Designing an antibody Fv against a Ruminococcus DUF4352 protein

The target is a DUF4352 domain-containing protein from Ruminococcus, possibly just one domain of it. The binding site spans helices, strands and loops, mixing aromatic side chains with charged ones.

Target sequence: MKKTLGRMLSLLMGGVLLLTAAGCGKKEKGSVRDVNDGAAETTATTKEPRKVDVQTGEVGAEVSVQDVYVTVDKAYLPSYTFTDNDQDIGIIFFQITIRNESDRAISANMLSRSYAIETDGESYPGVTVRSSRFIYRQFGEGTEDFSDPIEIGETRQGYICLEVPADFQVATLMYFPGAGVLDWSEAYTFEFPRAEMEPAPDPVMPF

Starting Fv: VH: QVQLQQSGTELKKPGASVKISCKATGYTLDDNLMEWIKQRPGHGLEWIGEINPNTGATNYNENFKGKATFTANTSSNTVYMQLSSLTSEDSAVYYCARFSFSDDEFYWGQGTLVTVSA VL: DIVMTQSQKFMSTSVGDRVSVTCKASQNISDDLAWYQEKPGQSPKTLIYSATNRKSGVPDRFTGSASGTDFTLTITNVQSEDLAEYFCQQHSKIRLTFGGGTKLEIK

Computed backbone of the complex, before any changes:
């Protein structure tokens, strides 16, 4: 039975969550925790989690690494879920603003590898940024999905899409600023209680 | 094990219609999209469109609007594609393929050859 | 439409060799790319999904890699059963598009 819950455009995530509640307008110091990543394929049946320095981000506030500024603006929760092999799965759309003050363009591959999600204190192995097909069905073709490079000096707001269990109560978005160079040593977390999420509008192309 | 079993070869005359079936075994039709693909020698593979078998929602490639119509019958665990007003350009192998949201991959049927000859 | 280009239509190799099949997307598709093997009279078989992930049951001599919009399927230690056509497919956009295919011949 193949039970792949989807592909994170970033490497696979796992490990012990040390999520601390962030106060309004405050950033907490990061913590080190174990994370499973999708490093090189091996024949071994056991993987050692990688250590990640996790810092709490604030929704609506910029976090910055190497002159790239990322704001997690909000989360949209659709009213629909999907049944897949007797499991109910959901999707969350995150609106993200990226301001590129670095000395190079930011590639789509770098962006797609930068995000993961955890729900209810558990890593969601194989959780990936879903393909832009989901974004276009929800918001329409031409919706900004970060598929084009973000040029030097450009600010862009768009969407990413992540799979979750349909019955989740708290979703935690993880941003890995080094993912584009396969550096998973640092992450920022953004917490989204289900009850506080904005309902997504009806999809323009229903599922 | 998930399998998609398509109906057999069809020989048709121009102007006729054909209905190709795609029966799922090893799982019950759900919200995973069923894609339809045309394969014609020298023209590569071409996406026709998709249906959510559970909701009945459809999305068609603009080039196939009016040509292809998708339906699903959940009681028989089968998805259908009807091709209308057949021409020689419709001679091809047609595949159904299941897109799995959780697996992020496609599972293909064996294909159905349609031959349209005057 | 996103054009998927496989520049080599035919490749010839020998058992034990290493070959690389390439596929270029006309725009960024992230890692929303699959590699398929198609043998005569058989349905397409998924080898690689999400650009780099080998499907369960596929031999580890098949490897997917990506750099920007350039995608590569590498077959090491080629076996006689690898005689097939190989094509890429993107699912980044609603409309799926496919590479033109590369026929691999084994001498």
């Amino acid at each position: 039975m193949k039970k792949t819950l989807g592909r994170m455009l970033s490497l696979l995530m796992g490990g012990v969550l040390l999520l601390t509640a962030a106060g309004c307008g405050k950033k907490e110091k990061g913590s080190v925790r174990d994370v499973n990543d999708g490093a090189a394929e091996t024949t071994a049946t056991t993987k050692e989690p990688r250590k990640v320095d996790v810092q709490t981000g604030e929704v609506g506030a910029e976090v910055s690494v190497q002159d790239v500024y990322v704001t997690v603006d909000k989360a949209y929760l659709p009213s629909y879920t999907f049944t897949d092999n007797d499991q109910d799965i959901g999707i969350i759309f995150f609106q993200i603003t990226i301001r590129n003050e670095s000395d190079r363009a930011i590639s789509a591959n770098m962006l797609s590898r930068s995000y993961a999600i955890e729900t209810d204190g558990e890593s969601y192995p194989g959780v990936t940024v879903r393909s832009s097909r989901f974004i276009y069905r929800q918001f329409g073709e031409g919706t900004e999905d970060f598929s084009d490079p973000i040029e030097i000096g450009e600010t862009r707001q768009g969407y990413i899409c992540l799979e979750v269990p349909a019955d989740f109560q708290v979703a935690t978005l993880m941003y890995f600023p080094g993912a584009g160079v396969l550096d998973w040593s640092e992450a920022y977390t953004f917490e989204f209680p289900r009850a506080e999420m904005e309902p997504a509008p009806d999809p323009v192309m229903p599922f | 094990q998930v399998q998609l079993q398509q109906s057999g070869t069809e020989l048709k005359k121009p102007g006729a219609s054909v209905k190709i079936s795609c029966k799922a075994t090893g799982y019950t039709l759900d919200d995973n999209l069923m894609e339809w693909i045309k394969q014609r020698p020298g023209h590569g593979l071409e996406w026709i469109g998709e249906i959510n078998p559970n909701t009945g929602a459809t999305n068609y490639n603009e080039n196939f609007k009016g040509k292809a119509t998708f339906t699903a019958n959940t009681s028989s665990n089968t998805v259908y594609m009807q091709l209308s007003s057949l021409t020689s350009e419709d001679s091809a192998v047609y595949y159904c393929a299941r897109f799995s949201f959780s697996d992020d991959e496609f599972y293909w049927g064996q294909g159905t050859l349609v031959t349209v000859s005057a | 439409d996103i054009v998927m280009t496989q520049s080599q239509k035919f490749m010839s190799t020998s058992v034990g060799d290493r070959v690389s099949v390439t596929c270029k997307a006309s725009q960024n598709i992230s890692d929303d790319l699959a590699w398929y093997q198609e043998k005569p009279g058989q349905s397409p078989k998924t080898l690689i999904y999400s650009a780099t992930n080998r499907k369960s049951g596929v031999p580890d001599r098949f490897t997917g890699s990506a750099s920007g919009t350039d995608f590569t399927l590498t077959i090491t230690n080629v076996q006689s059963e690898d005689l097939a056509e190989y094509f890429c497919q993107q699912h980044s956009k609603i409309r799926l598009t496919f590479g033109g295919g590369t026929k691999l011949e084994i001498k």

The structures here are modeled, so every effect on binding is a prediction and not a measurement. Binder residues are marked VH or VL and numbered sequentially along each chain, while unmarked residues belong to the target. Each mutant is built on the running best, initially the starting Fv, and compared with it. Its mutations arrive together, so their separate effects are uncertain.

1. What happens with VH S102Q, VL D32L and VL I94Q? VH S102 hydrogen-bonds to D84, VL D32 rests on S131, and VL I94 packs against Y136, R137 and M205. Predicted binding is reduced. The mutant has no reliable pose, but glutamine may be too long to keep the serine's bonding and too polar for the isoleucine's patch.

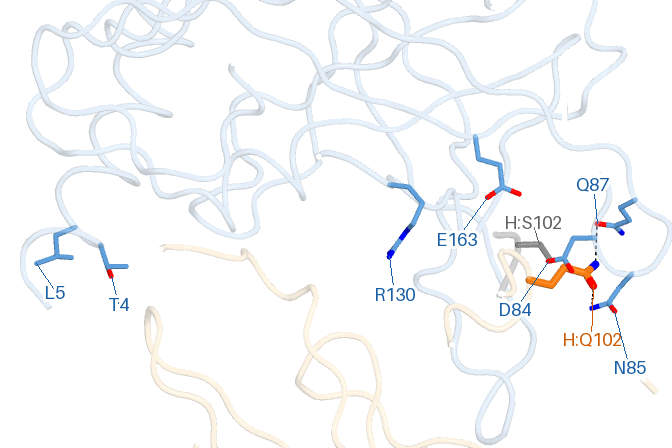
VH S102Q is shown near D84, N85 and R130, with the old side chain gray, the new one orange and target residues blue. Only one of the repeated predictions is pictured each time, with dashes for its possible hydrogen bonds; a bond that most other predictions lack is treated as absent in the text.

2. How does a mutant with VH N32Q, VH D103I and VH Y107K fare? VH N32 hydrogen-bonds to D84, VH D103 grazes K2, G6 and R7, and VH Y107 has no stable contact. It ranks worse, and its placement is uncertain. Glutamine's extra carbon could misalign the bond to D84.

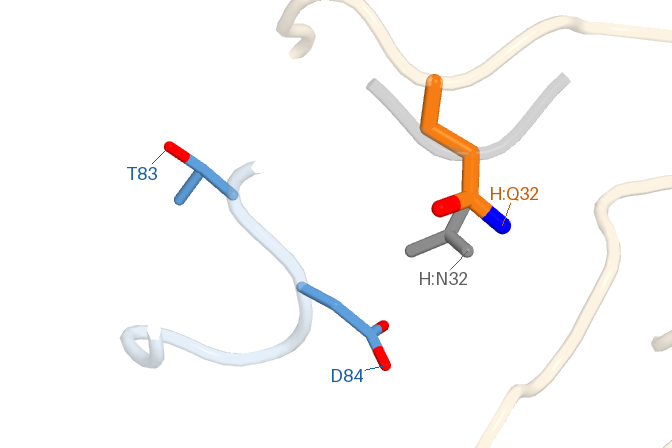
VH N32Q is laid onto the earlier pose beside T83 and D84.

3. What follows from VH E50L, VH S100D and VL D32V? VH E50 forms salt bridges with R133 and R137, VH S100 brushes D84, and VL D32 lies against S131. Predicted binding is reduced, with no dependable pose. Leucine cannot pair with the arginines, and the added aspartate may repel D84.

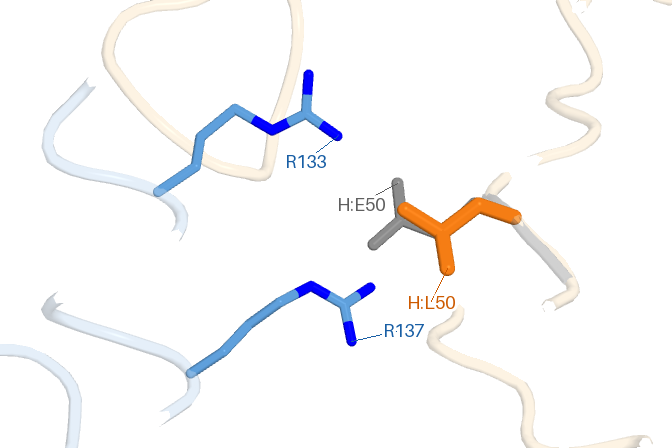
VH E50L is overlaid on the earlier pose with R133 and R137.

4. Where do VH Y27F, VH N59T and VL Y49V leave the design? VH Y27 just reaches N85, VH N59 packs against M205, and framework residue VL Y49 leans on R7. The mutant ranks worse. Its new contacts are unresolved, though the shorter threonine and valine might give up packing.

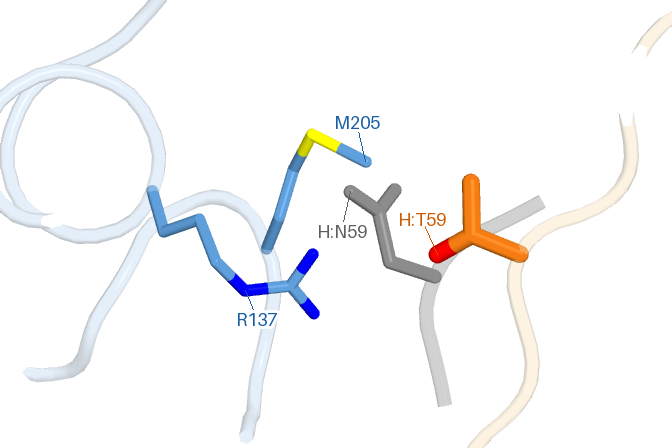
VH N59T appears with R137 and M205.

5. What is the effect of VH N59R, VH D103F and VL L96Q? VH N59 sits against M205, VH D103 skims K2, G6 and R7, and VL L96 lightly touches R133. Predicted binding is reduced, and the model cannot place the Fv with confidence. An arginine near R133 and R137 may be repelled. Alternatively, since threonine at VH 59 also came in a lower-ranked mutant, asparagine's shape may matter.

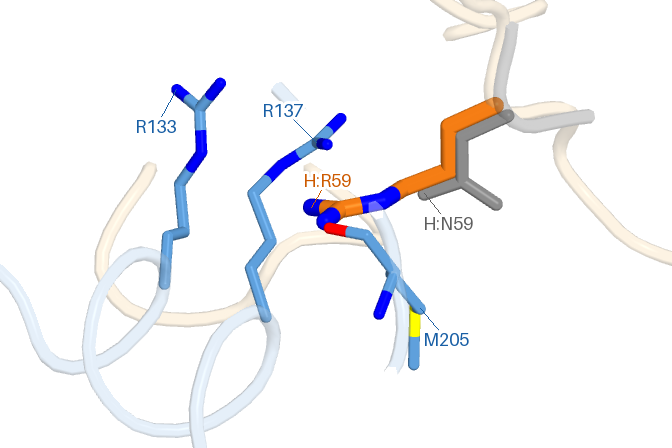
VH N59R is set on the earlier pose near R133, R137 and M205.

6. How do VH F106T, VL S50G and VL K93S play out? VH F106 grazes R133, VL S50 has no lasting contact, and VL K93 both packs against and hydrogen-bonds to Y136. This mutant ranks worse and lacks a trustworthy pose. Serine is probably too short to lie along the tyrosine ring as lysine does.

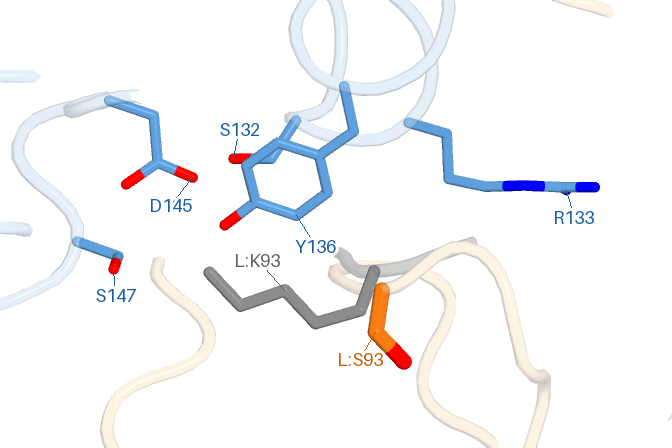
VL K93S is shown with R133, Y136 and nearby target residues.

7. What comes of VL D32S, VL Y49V and VL I94R? VL D32 touches S131, VL Y49 meets R7, and VL I94 lies against Y136, R137 and M205. Predicted binding is reduced, with no clear pose. Arginine, like glutamine earlier, brings a polar group to a patch that may prefer a hydrophobic one, and it adds positive charge near R137.

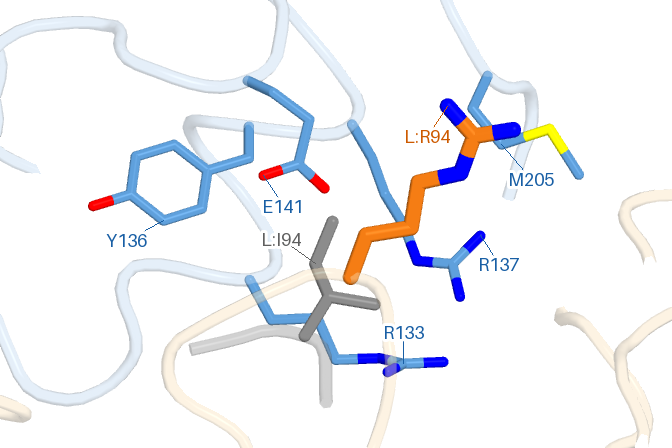
VL I94R is drawn among R133, Y136, R137 and M205.

8. How does the Fv respond to VH A57S, VH E105R and VL D32N? VH A57 brushes P206 and F207, VH E105 makes no regular contact, and VL D32 packs against S131. The mutant ranks worse, and no convincing pose emerges. Leucine, valine, serine and asparagine at VL 32 have all accompanied lower ranks. That hints at a role for the carboxylate, although none was tested alone.

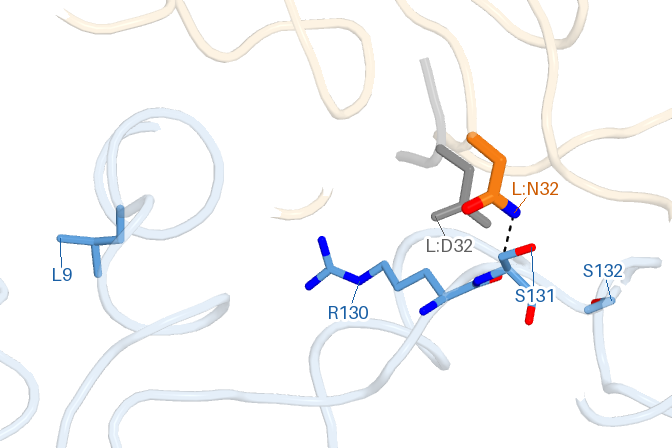
VL D32N appears beside R130, S131 and S132.

9. What happens with VL N28H, VL S30G and VL S92D? VL N28 packs against S147 and hydrogen-bonds to its backbone, VL S30 grazes N109, and VL S92 shares a backbone hydrogen bond with R133. Predicted binding is improved, and this becomes the running best. In a shifted pose, VL H28 packs against D148 and P149, while VL G30 skims A108 and S147. VL D92 hydrogen-bonds to S132 and S147 despite the like charge of nearby D145. A closer fit to the loop around S147 may explain the gain.

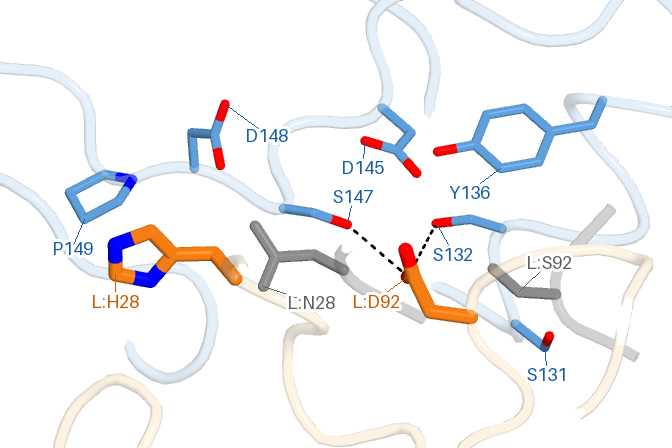
VL S92D and VL N28H are shown with S132, D145, S147, D148 and P149.

10. What do VH D30K, VH L33Y and VH D104Y do? VH D30 packs against T83 and bonds to the N85 backbone, close to the like-charged D84. VH L33 brushes R133 and R137, and VH D104 just reaches R130. The mutant ranks better and is carried forward. VH K30 forms a salt bridge with D88, VH Y33 packs against R137, and VH Y104 covers V127 and V129 while bonding to the S131 backbone. The pose moves, and hydrogen bonds from VH D31 to T83 and VH N32 to D84 are lost. Better charge matching and added aromatic packing probably outweigh those losses.

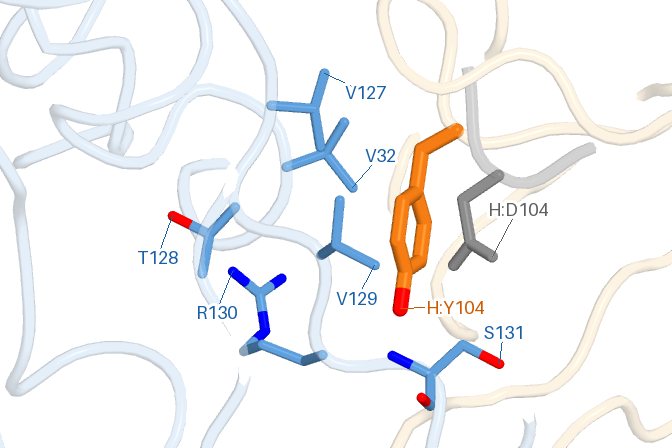
VH D104Y is drawn with V127, V129, R130 and S131.

11. Where does a mutant with VH E35R, VH S100H and VL T52N rank? VH E35 forms salt bridges with R133 and R137, VH S100 grazes D84, and VL T52 has no stable contact. It ranks far worse, without a reliable pose. The likeliest cause is the charge reversal, which turns attraction to both arginines into repulsion.

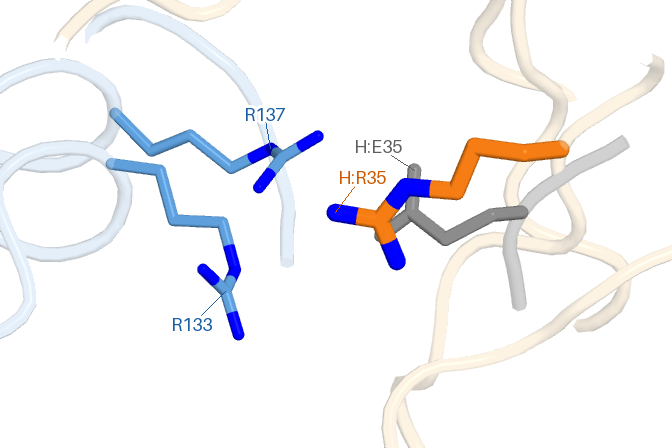
VH E35R is shown with R133 and R137.

12. What results from VH Y27G, VL R54G and VL D92L? VH Y27 brushes T83 and D86, and VL R54 sits near the like-charged K29. VL D92 bonds to S132 and S147, close to D145. Predicted binding is essentially unchanged, so the running best stays. As the pose shifts, VH G27 only skims D86 and VL G54 has no lasting contact. VL L92 packs against both serines and forms a backbone hydrogen bond with R133. Packing and relief of repulsion may offset the aspartate's lost bonds.

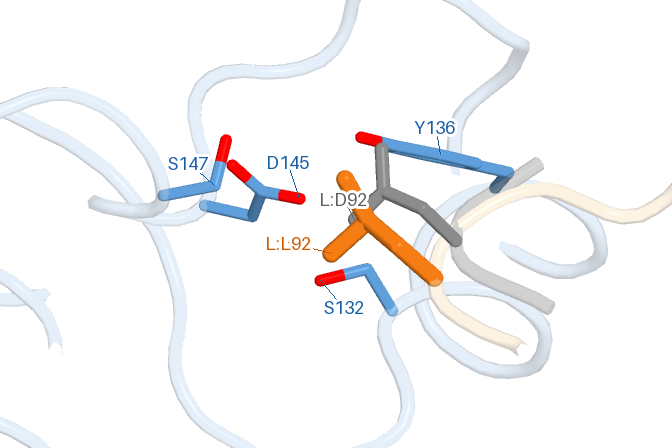
VL D92L appears with S132, Y136, D145 and S147.

13. How do VH N32K, VH F101V and VL D31E turn out? VH N32 packs against F82 and bonds to the T83 backbone. VH F101 nestles among F82, I89, V129 and F134, with a backbone bond to D84, and VL D31 grazes N109, S112 and R130. Predicted binding is reduced. In an altered pose, VH K32 keeps the T83 bond and packs against D84, and VL E31 bonds to S112. VH V101 retains F82, F134 and the D84 bond but no longer reaches I89 or V129, so an underfilled hydrophobic pocket is a plausible cause.

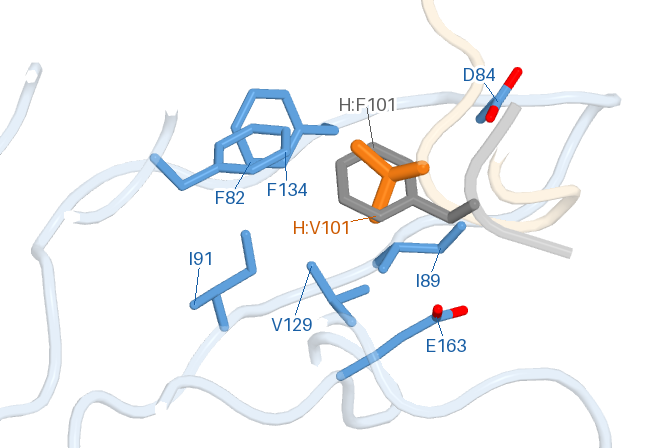
VH F101V is drawn among F82, D84, I89, V129 and F134.

14. What is the effect of VH G26Y, VH Y33Q and VL N53R? VH G26 brushes N85 and D86, VH Y33 packs against R137, and VL N53 skims K29 and S31. The mutant ranks far worse, and its pose cannot be trusted. Glutamine, like the original leucine, offers R137 no aromatic face. Replacing glycine could also strain the loop, and the new arginine may repel K29.

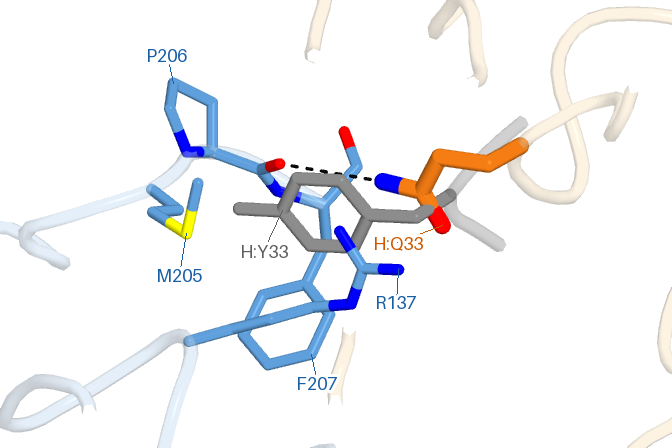
VH Y33Q is shown near R137, M205, P206 and F207.

15. What follows from VH L29F, VH E105G and VL H91L? Neither VH L29 nor VH E105 has a stable target contact, and VL H91 bonds to S131 through its backbone. Predicted binding is improved, making this the running best. VH F29 and VH G105 still make no regular contact, and VL L91 keeps the same bond. With a shift in pose, VH K30 gains packing on F82, and VH D31 packs against F207 and forms a backbone bond with T81. VH S102 loses a bond to D84, and VH Y104 loses its bond to S131. The mutated residues' own contacts do not explain the gain, which may come from altered loop shape.

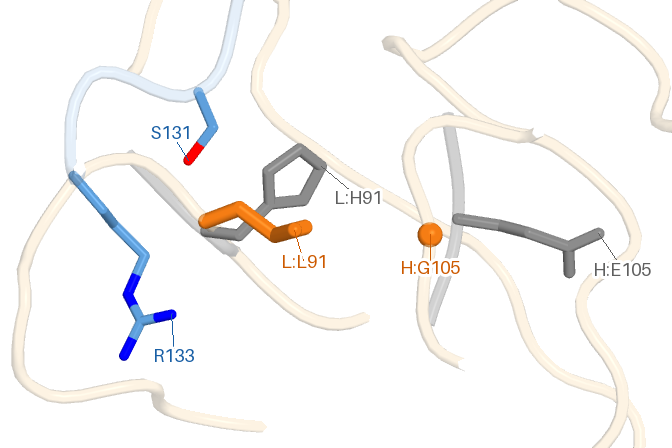
VL H91L and VH E105G are shown with S131 and R133.

The best design overall is mutant 15, which ranks far better than the start and has a confidently modeled interface. It carries VH L29F, D30K, L33Y, D104Y and E105G, together with VL N28H, S30G, H91L and S92D.

Final Fv: VH: QVQLQQSGTELKKPGASVKISCKATGYTFKDNYMEWIKQRPGHGLEWIGEINPNTGATNYNENFKGKATFTANTSSNTVYMQLSSLTSEDSAVYYCARFSFSDYGFYWGQGTLVTVSA VL: DIVMTQSQKFMSTSVGDRVSVTCKASQHIGDDLAWYQEKPGQSPKTLIYSATNRKSGVPDRFTGSASGTDFTLTITNVQSEDLAEYFCQQLDKIRLTFGGGTKLEIK

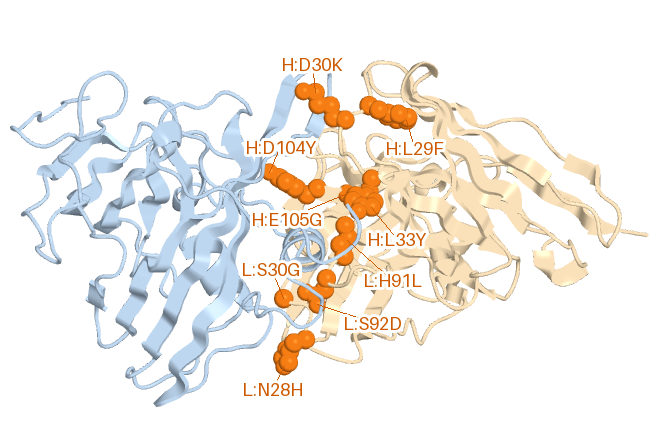
The whole final complex shows the target in pale blue, the binder in pale orange and the side chains that differ from the start as orange spheres.

The predictions favor a binder that meets R133 and R137 with glutamates at VH 35 and VH 50, and with tyrosine at VH 33 against R137 and F207. They favor phenylalanine at VH 101 in the pocket of F82, I89, V129 and F134, with tyrosine at VH 104 over V127 and V129. The acidic D84 and D88 pair with VH R98 and VH K30, while a small serine at VH 102 bonds to D84 through its backbone. Around Y136, the preferred residues are a long lysine at VL 93 and a hydrophobic isoleucine at VL 94. Histidine at VL 28 suits D148 and P149, and aspartate at VL 32, which bonds to S132, appears worth keeping. VL 92 seems to accept either aspartate or leucine.

Although no mutation was tested alone, the predictions argue against removing or reversing the negative charges facing R133 and R137, adding positive charge beside those arginines, or giving up the aromatic rings at VH 33 and VH 101.